# Side-chain changes in a nanobody against an HPt domain

A histidine, the kind of residue that gives histidine phosphotransfer (HPt) domains their name, lies at one edge of this mostly helical site. The target is an HPt domain protein from Paracoccaceae, and the binder is a 126-residue nanobody. All structures and effects on binding are computed predictions, not measurements.

Target sequence: MNQNPLFDDDAASVARDFDQTILSGILDIGDDAMRRDLCAQLLSDFRRMTAGLDESEPVMVSKIAHEIKGLASTIGAQRLAALAQTLHHSAEQVSAGALAVLVLSVSQEMDRVVSVLEAAERASLRP

Starting nanobody: QVQLQESGGGLVQAGGSLRLSCAASGGTPRIFTMAWFRQAPGKAREFAAGILVLLGGTDYEDSVKGRFTISRDNAKNTMYLQMNSLKPEDTAVYYCAAATRLLAGFFSEPGKYDYWGKGTQVTVSS

The predicted pose of the binder on its target:
């Protein structure tokens, strides 16, 4: 693990935000067509879930957050998984203002995950 | 259009084993989740086991853990359910299900599956 000053933030960010072993394994799976199809499906699912959070009542927000947590965990997006778990457990229990803050936090982290997947899709050049 | 065909069902004595197969054909859209559900007469359809196609993650209903093993042969586009130590309560029609979505964490929700087979009967006698 890189802990010197040049890499402390990078190492901590990777450890907090993504399980890089899981993410790298997913992005190297199969042949090029399989990886592109997997990335496309992941992007489709995350984009659908983002749209659902913006338009849903607390009960449905809780259900969508549960789905986000499951998928984020599977791909090693551990910060998103943690935020989604909090949203899942809290959505029906908090004020509308607190809910909006939690939804925003999850949506912002989903945007980061989508950006990582889009970049991986563009860079998916395997022999 | 994805089509699912189950096979391998039959009659077996308690304590015995069966292996179910589910062949997926049609090619598009690509399937990322597959599962086995089962339905005993007069009961609701219930989840037995699920698998993520490329990623390989699995989950099982508590009552079958340790006895059933789900697996997939990606080259043959076929999912398997190895059922050991069978009990009379395992008697049911077993259905193959598939989804385009990655259903990690909620394999057990039948409404999330896009494609279903017609089922294969498993009967476990005492």

Numbering runs sequentially along each chain, without an antibody scheme. The binder starts out touching the target through CDR1 (R30, F32), CDR2 (L54, L55) and CDR3 (R101, L102, F106). Each trial modifies the running best and is compared with it.

## 1. R101G

The binder's R101 forms a salt bridge with target E67 but lies near the like-charged R48. With glycine, predicted binding is about the same, and the starting design stays. G101 only grazes target Q41 and D45. Losing an attraction and a repulsion together may roughly balance out.

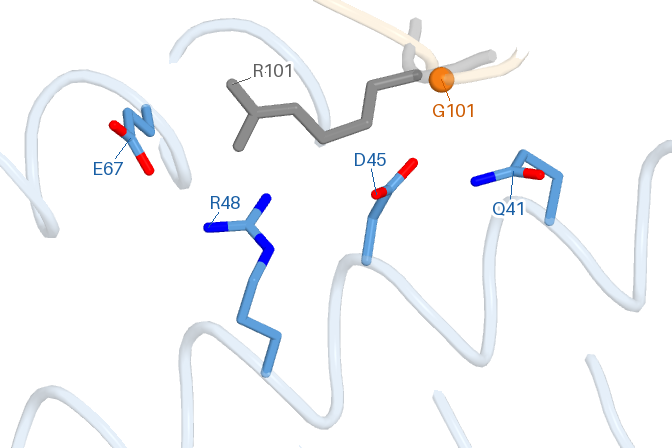
R101G near target Q41, D45, R48 and E67, with the old side chain gray, the new one orange and target residues blue. Throughout, dashed lines are the polar contacts of just the one model drawn; the discussion ignores those that don't recur across predictions.

## 2. L102F

In CDR3, L102 rests against target L38, L42 and L71. The phenylalanine variant is expected to be a stronger binder and becomes the running best. F102 keeps those contacts, adds Q41 and makes a backbone hydrogen bond to D45. The larger ring probably fills this leucine-lined patch more fully.

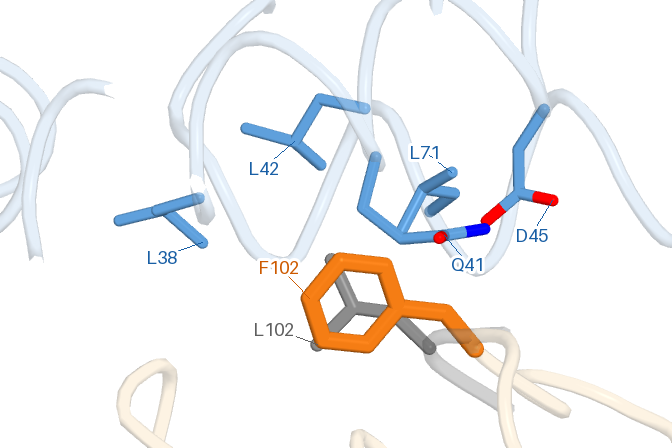
L102F with target L38, Q41, L42, D45 and L71.

## 3. T100P

The binder's T100 only brushes target Q41. Proline ranks about the same and is not kept. It makes equally little contact, which may explain the tolerance. R101 loses both its salt bridge to E67 and its proximity to R48.

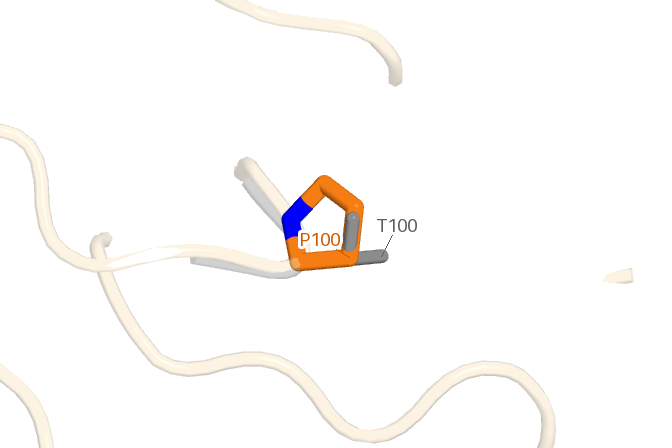
T100P, with no target residue close enough to draw.

## 4. L54I, F102Y and A104D

Binder L54 contacts target I29, M34 and L38, F102 occupies the leucine patch, and A104 lies against G70 and L71. Predicted binding is far weaker, and the changes are dropped. The model finds no reliable placement for the binder, so contacts cannot explain the result. Added polarity at two nonpolar contacts is a plausible cause.

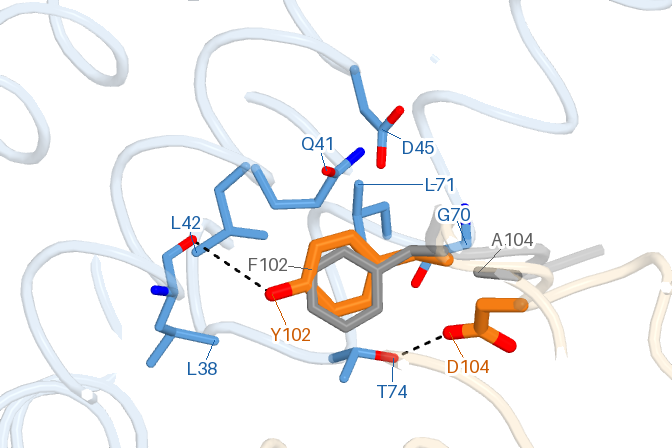
F102Y and A104D with target L38, Q41, L42, D45, G70, L71 and T74.

## 5. R30Q, L54Y and F106G

Binder R30 touches target D37, L54 covers I29, M34 and L38, and F106 leans on E67. This combination ranks far worse and is set aside. Q30 hardly reaches D37, Y54 misses L38, and G106 has no consistent contact. The R101–E67 salt bridge and F102–D45 hydrogen bond also disappear. Contact thins in every CDR, so no single change can be blamed.

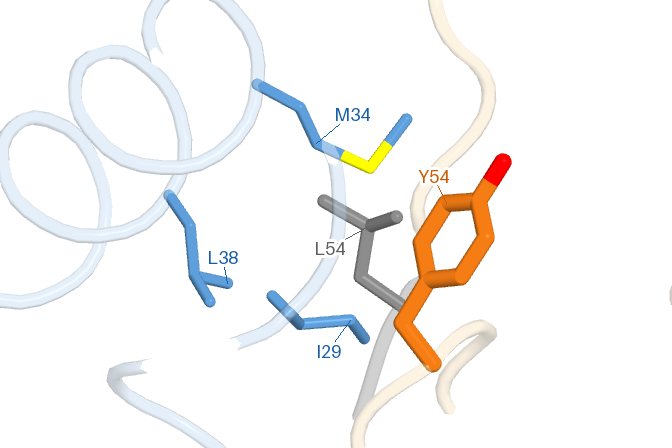
L54Y with target I29, M34 and L38.

## 6. F102L, G105A and F106M

Binder F102 sits in the leucine patch, G105 skims target H66, and F106 contacts E67. Predicted binding is essentially unchanged, so the running best stays. L102 retains the ring's contacts, A105 settles against H66, and M106 still meets E67. The other changes may offset the return to leucine, though this trial cannot separate them.

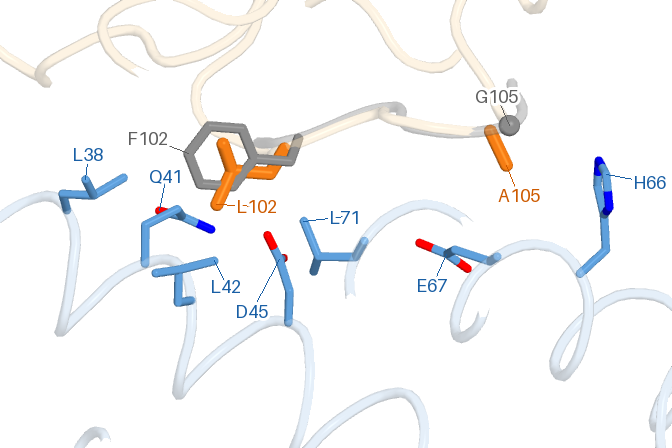
F102L and G105A with target L38, Q41, L42, D45, H66, E67 and L71.

## 7. F106K

The ring of binder F106 lies against target E67. With lysine, the design is expected to be a far weaker binder and is not kept. K106 forms a salt bridge with E67 but also approaches the positive R48. Binder R101 switches from E67 to D45, while R30 and F32 lose their packing on D37. Repulsion and rearrangement probably outweigh the new charge pair.

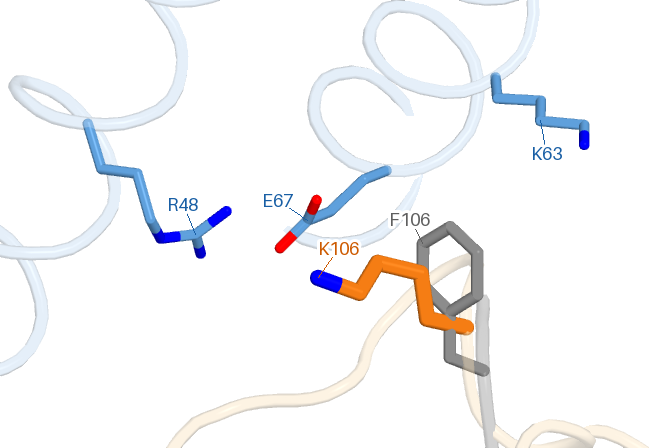
F106K with target R48, K63 and E67.

## 8. F102Y

Binder F102 contacts target L38, Q41, L42 and L71, and its backbone bonds to D45. Tyrosine ranks far worse, so phenylalanine stays. Y102 loses L71, and the L54–L38 contact and R101–E67 salt bridge go too. The added hydroxyl is probably hard to accommodate among the leucines.

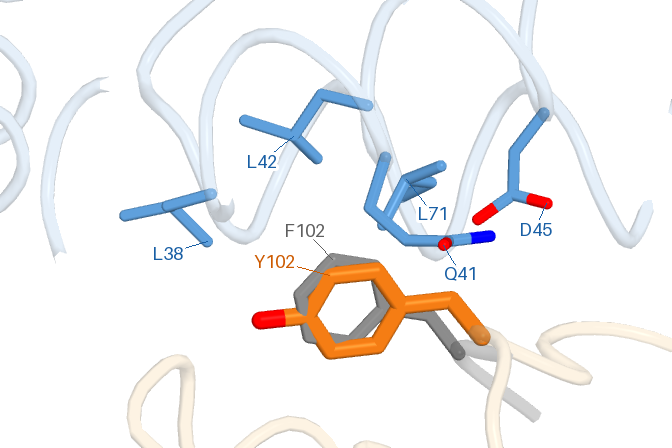
F102Y with target L38, Q41, L42, D45 and L71.

## 9. L54Q

In CDR2, L54 spans target I29, M34 and L38. Predicted binding is weaker with glutamine, and the change is dropped. Q54 keeps only M34, which binder R30 now also touches. A polar amide seems a poor match for these hydrophobic side chains.

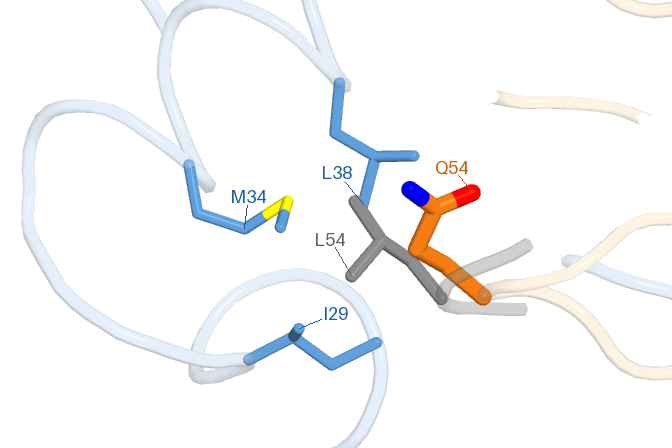
L54Q with target I29, M34 and L38.

## 10. A104D

The small binder residue A104 sits against target G70 and L71. Aspartate ranks far worse and is discarded. D104 gains a hydrogen bond to T74 but loses L71, and the R101–E67 salt bridge breaks. That hydrogen bond probably cannot repay the cost of stripping water from a carboxylate in this close contact.

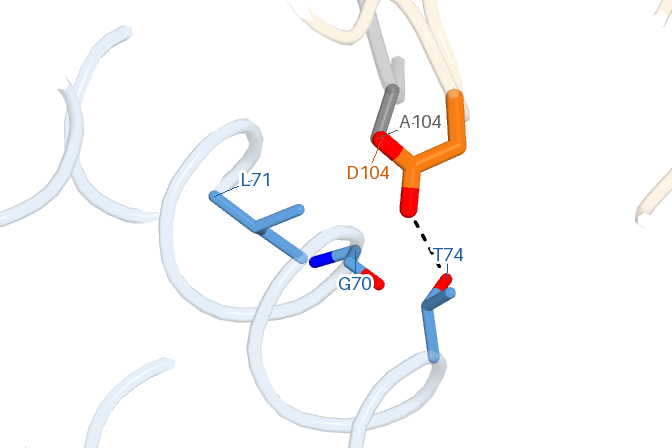
A104D with target G70, L71 and T74.

## 11. F32Y, L54I and R101Q

Binder F32 touches target D37 and Q41, L54 covers I29, M34 and L38, and R101 pairs with E67 near R48. The variant is expected to be a weaker binder and is not kept. Y32 hydrogen-bonds to the D37 backbone and retains Q41, I54 keeps leucine's partners, and Q101 makes only glancing contacts. These contacts do not clearly explain the decline.

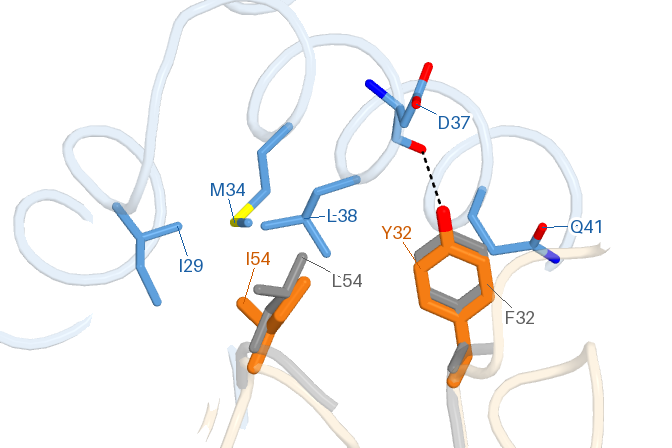
L54I and F32Y with target I29, M34, D37, L38 and Q41.

## 12. L55R, T100Q and G105N

Binder L55 contacts target I26, L38, T74 and I75, while T100 and G105 only graze Q41 and H66, respectively. Predicted binding is stronger, and all three changes enter the running best.

The binder shifts position. R55 moves to target T21, Q100 makes a backbone hydrogen bond to Q41, and N105 lies against E67 and G70, bonding to the E67 backbone. Binder F32 gains M34 and L38, while F102 loses Q41 and its bond to D45. The new hydrogen bonds may help, but no change is isolated.

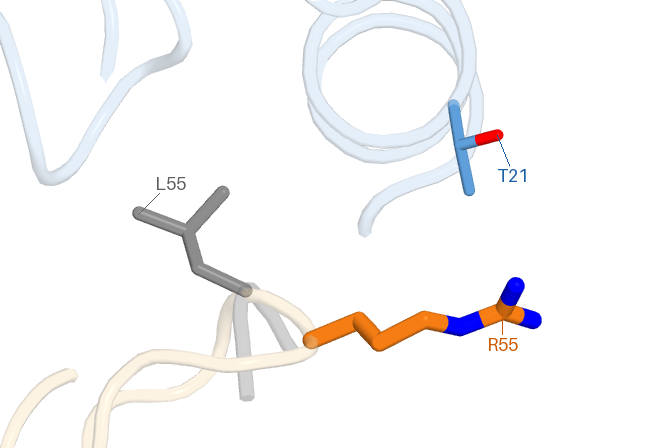
L55R with target T21, the old binder laid onto the new pose.

## 13. F32V, V53Y and R101T

Binder F32 now contacts target M34, D37 and L38, V53 touches I29, and R101 forms a salt bridge with D45. The variant ranks far worse and is dropped. The binder moves again, leaving V32 against Q41 and both Y53 and T101 with marginal contacts. R30 loses M34 and D37, salt bridge included. CDR1's loosened hold may contribute, though the changes cannot be separated.

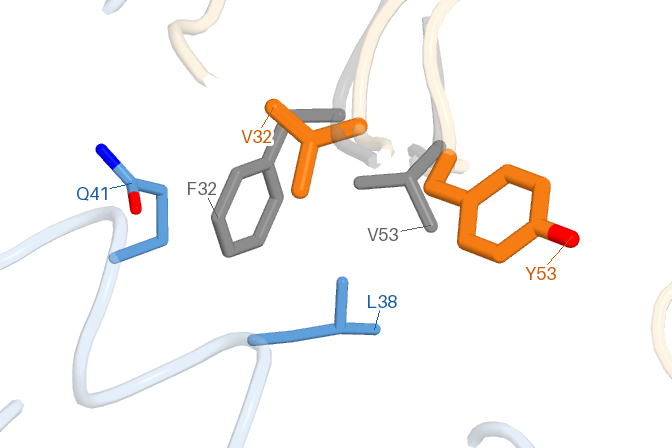
F32V and V53Y with target L38 and Q41, the old binder laid onto the new pose.

## 14. L54I

In the running best, binder L54 meets target I26, I29 and L38. Predicted binding is weaker with isoleucine, so leucine stays. I54 keeps I26 and I29 but loses L38. Both residues are hydrophobic, which suggests that shape matters: isoleucine branches closer to the backbone and may fit less well.

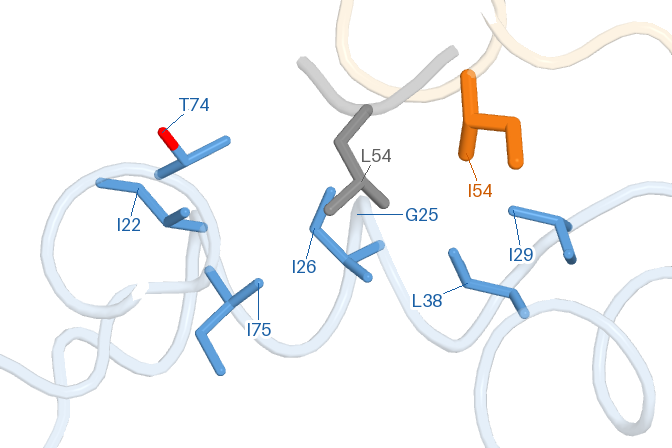
L54I with target I22, G25, I26, I29, L38, T74 and I75.

## 15. R55L, Q100P and F106V

Binder R55 rests on target T21, Q100 makes a backbone hydrogen bond to Q41, and F106 scarcely reaches E67. The variant is expected to be a stronger binder and becomes the running best.

With another shift in pose, L55 returns to I26, L38, T74 and I75. P100 preserves the bond to Q41, V106 contacts E67, and F102 regains Q41 and its bond to D45. Restoring hydrophobic packing while retaining N105 may explain the gain, but the credit belongs to the set.

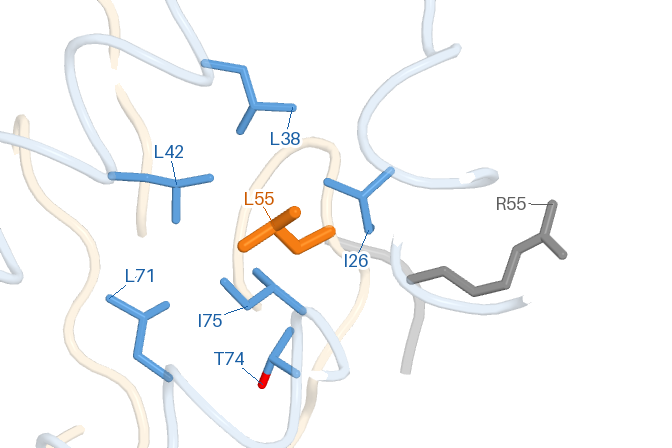
R55L with target I26, L38, L42, L71, T74 and I75, the old binder laid onto the new pose.

## 16. R30T, L55Q and F102Y

Binder R30 forms a salt bridge with target D37, L55 covers I26, L38, T74 and I75, and F102 occupies the leucine patch. Predicted binding is far weaker, and the running best stays. T30 hydrogen-bonds to D37, Q55 keeps only I26, and Y102 touches L38, L71 and T74 but leaves Q41, L42 and D45. Tyrosine alone was costly in trial 8 and probably contributes here.

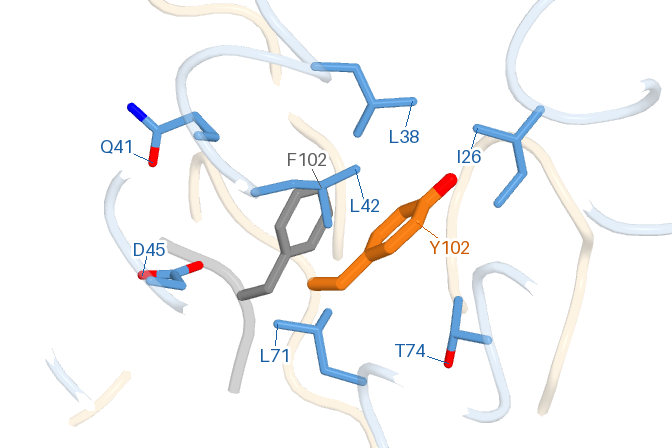
F102Y with target I26, L38, Q41, L42, D45, L71 and T74.

## What this target wants from a binder

The best design comes from trial 15 and carries T100P, L102F, G105N and F106V. It ranks far better than the start, and its interface is predicted with confidence.

Final nanobody: QVQLQESGGGLVQAGGSLRLSCAASGGTPRIFTMAWFRQAPGKAREFAAGILVLLGGTDYEDSVKGRFTISRDNAKNTMYLQMNSLKPEDTAVYYCAAAPRFLANVFSEPGKYDYWGKGTQVTVSS

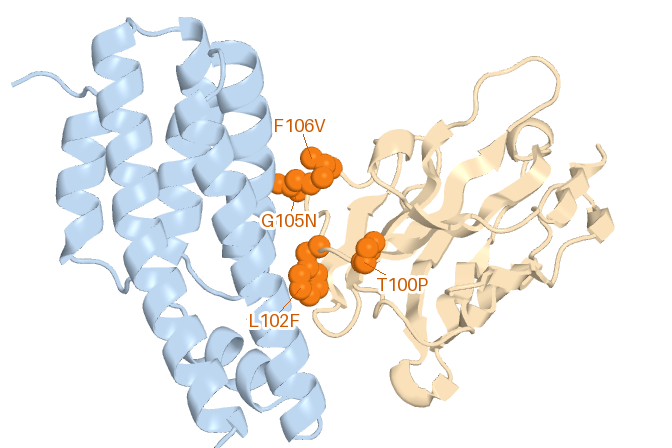
The final complex, with the target pale blue, the binder pale orange and side chains that differ from the start as orange spheres.

The predictions favor a hydrophobic center. Binder position 102 does best with phenylalanine against target L38, L42 and L71, the only gain traced to a single change. Position 54 prefers leucine against M34 and L38, and a small, nonpolar alanine suits 104 beside G70 and L71. Leucine at 55 covers I26, L38, T74 and I75, although arginine also appeared in an improved design.

Around that center, the best design pairs binder R30 with target D37, rests F32 on Q41, and makes backbone hydrogen bonds from P100 to Q41 and from F102 to D45. N105 bonds to the H66 backbone, and the uncharged V106 lies against E67. Support for these edge residues comes from combined changes and is less certain.

The predictions disfavor tyrosine at 102, aspartate at 104, lysine at 106, and glutamine or isoleucine at 54. On this target, a new salt bridge or hydrogen bond is not expected to help if it disrupts packing or brings a positive charge near R48.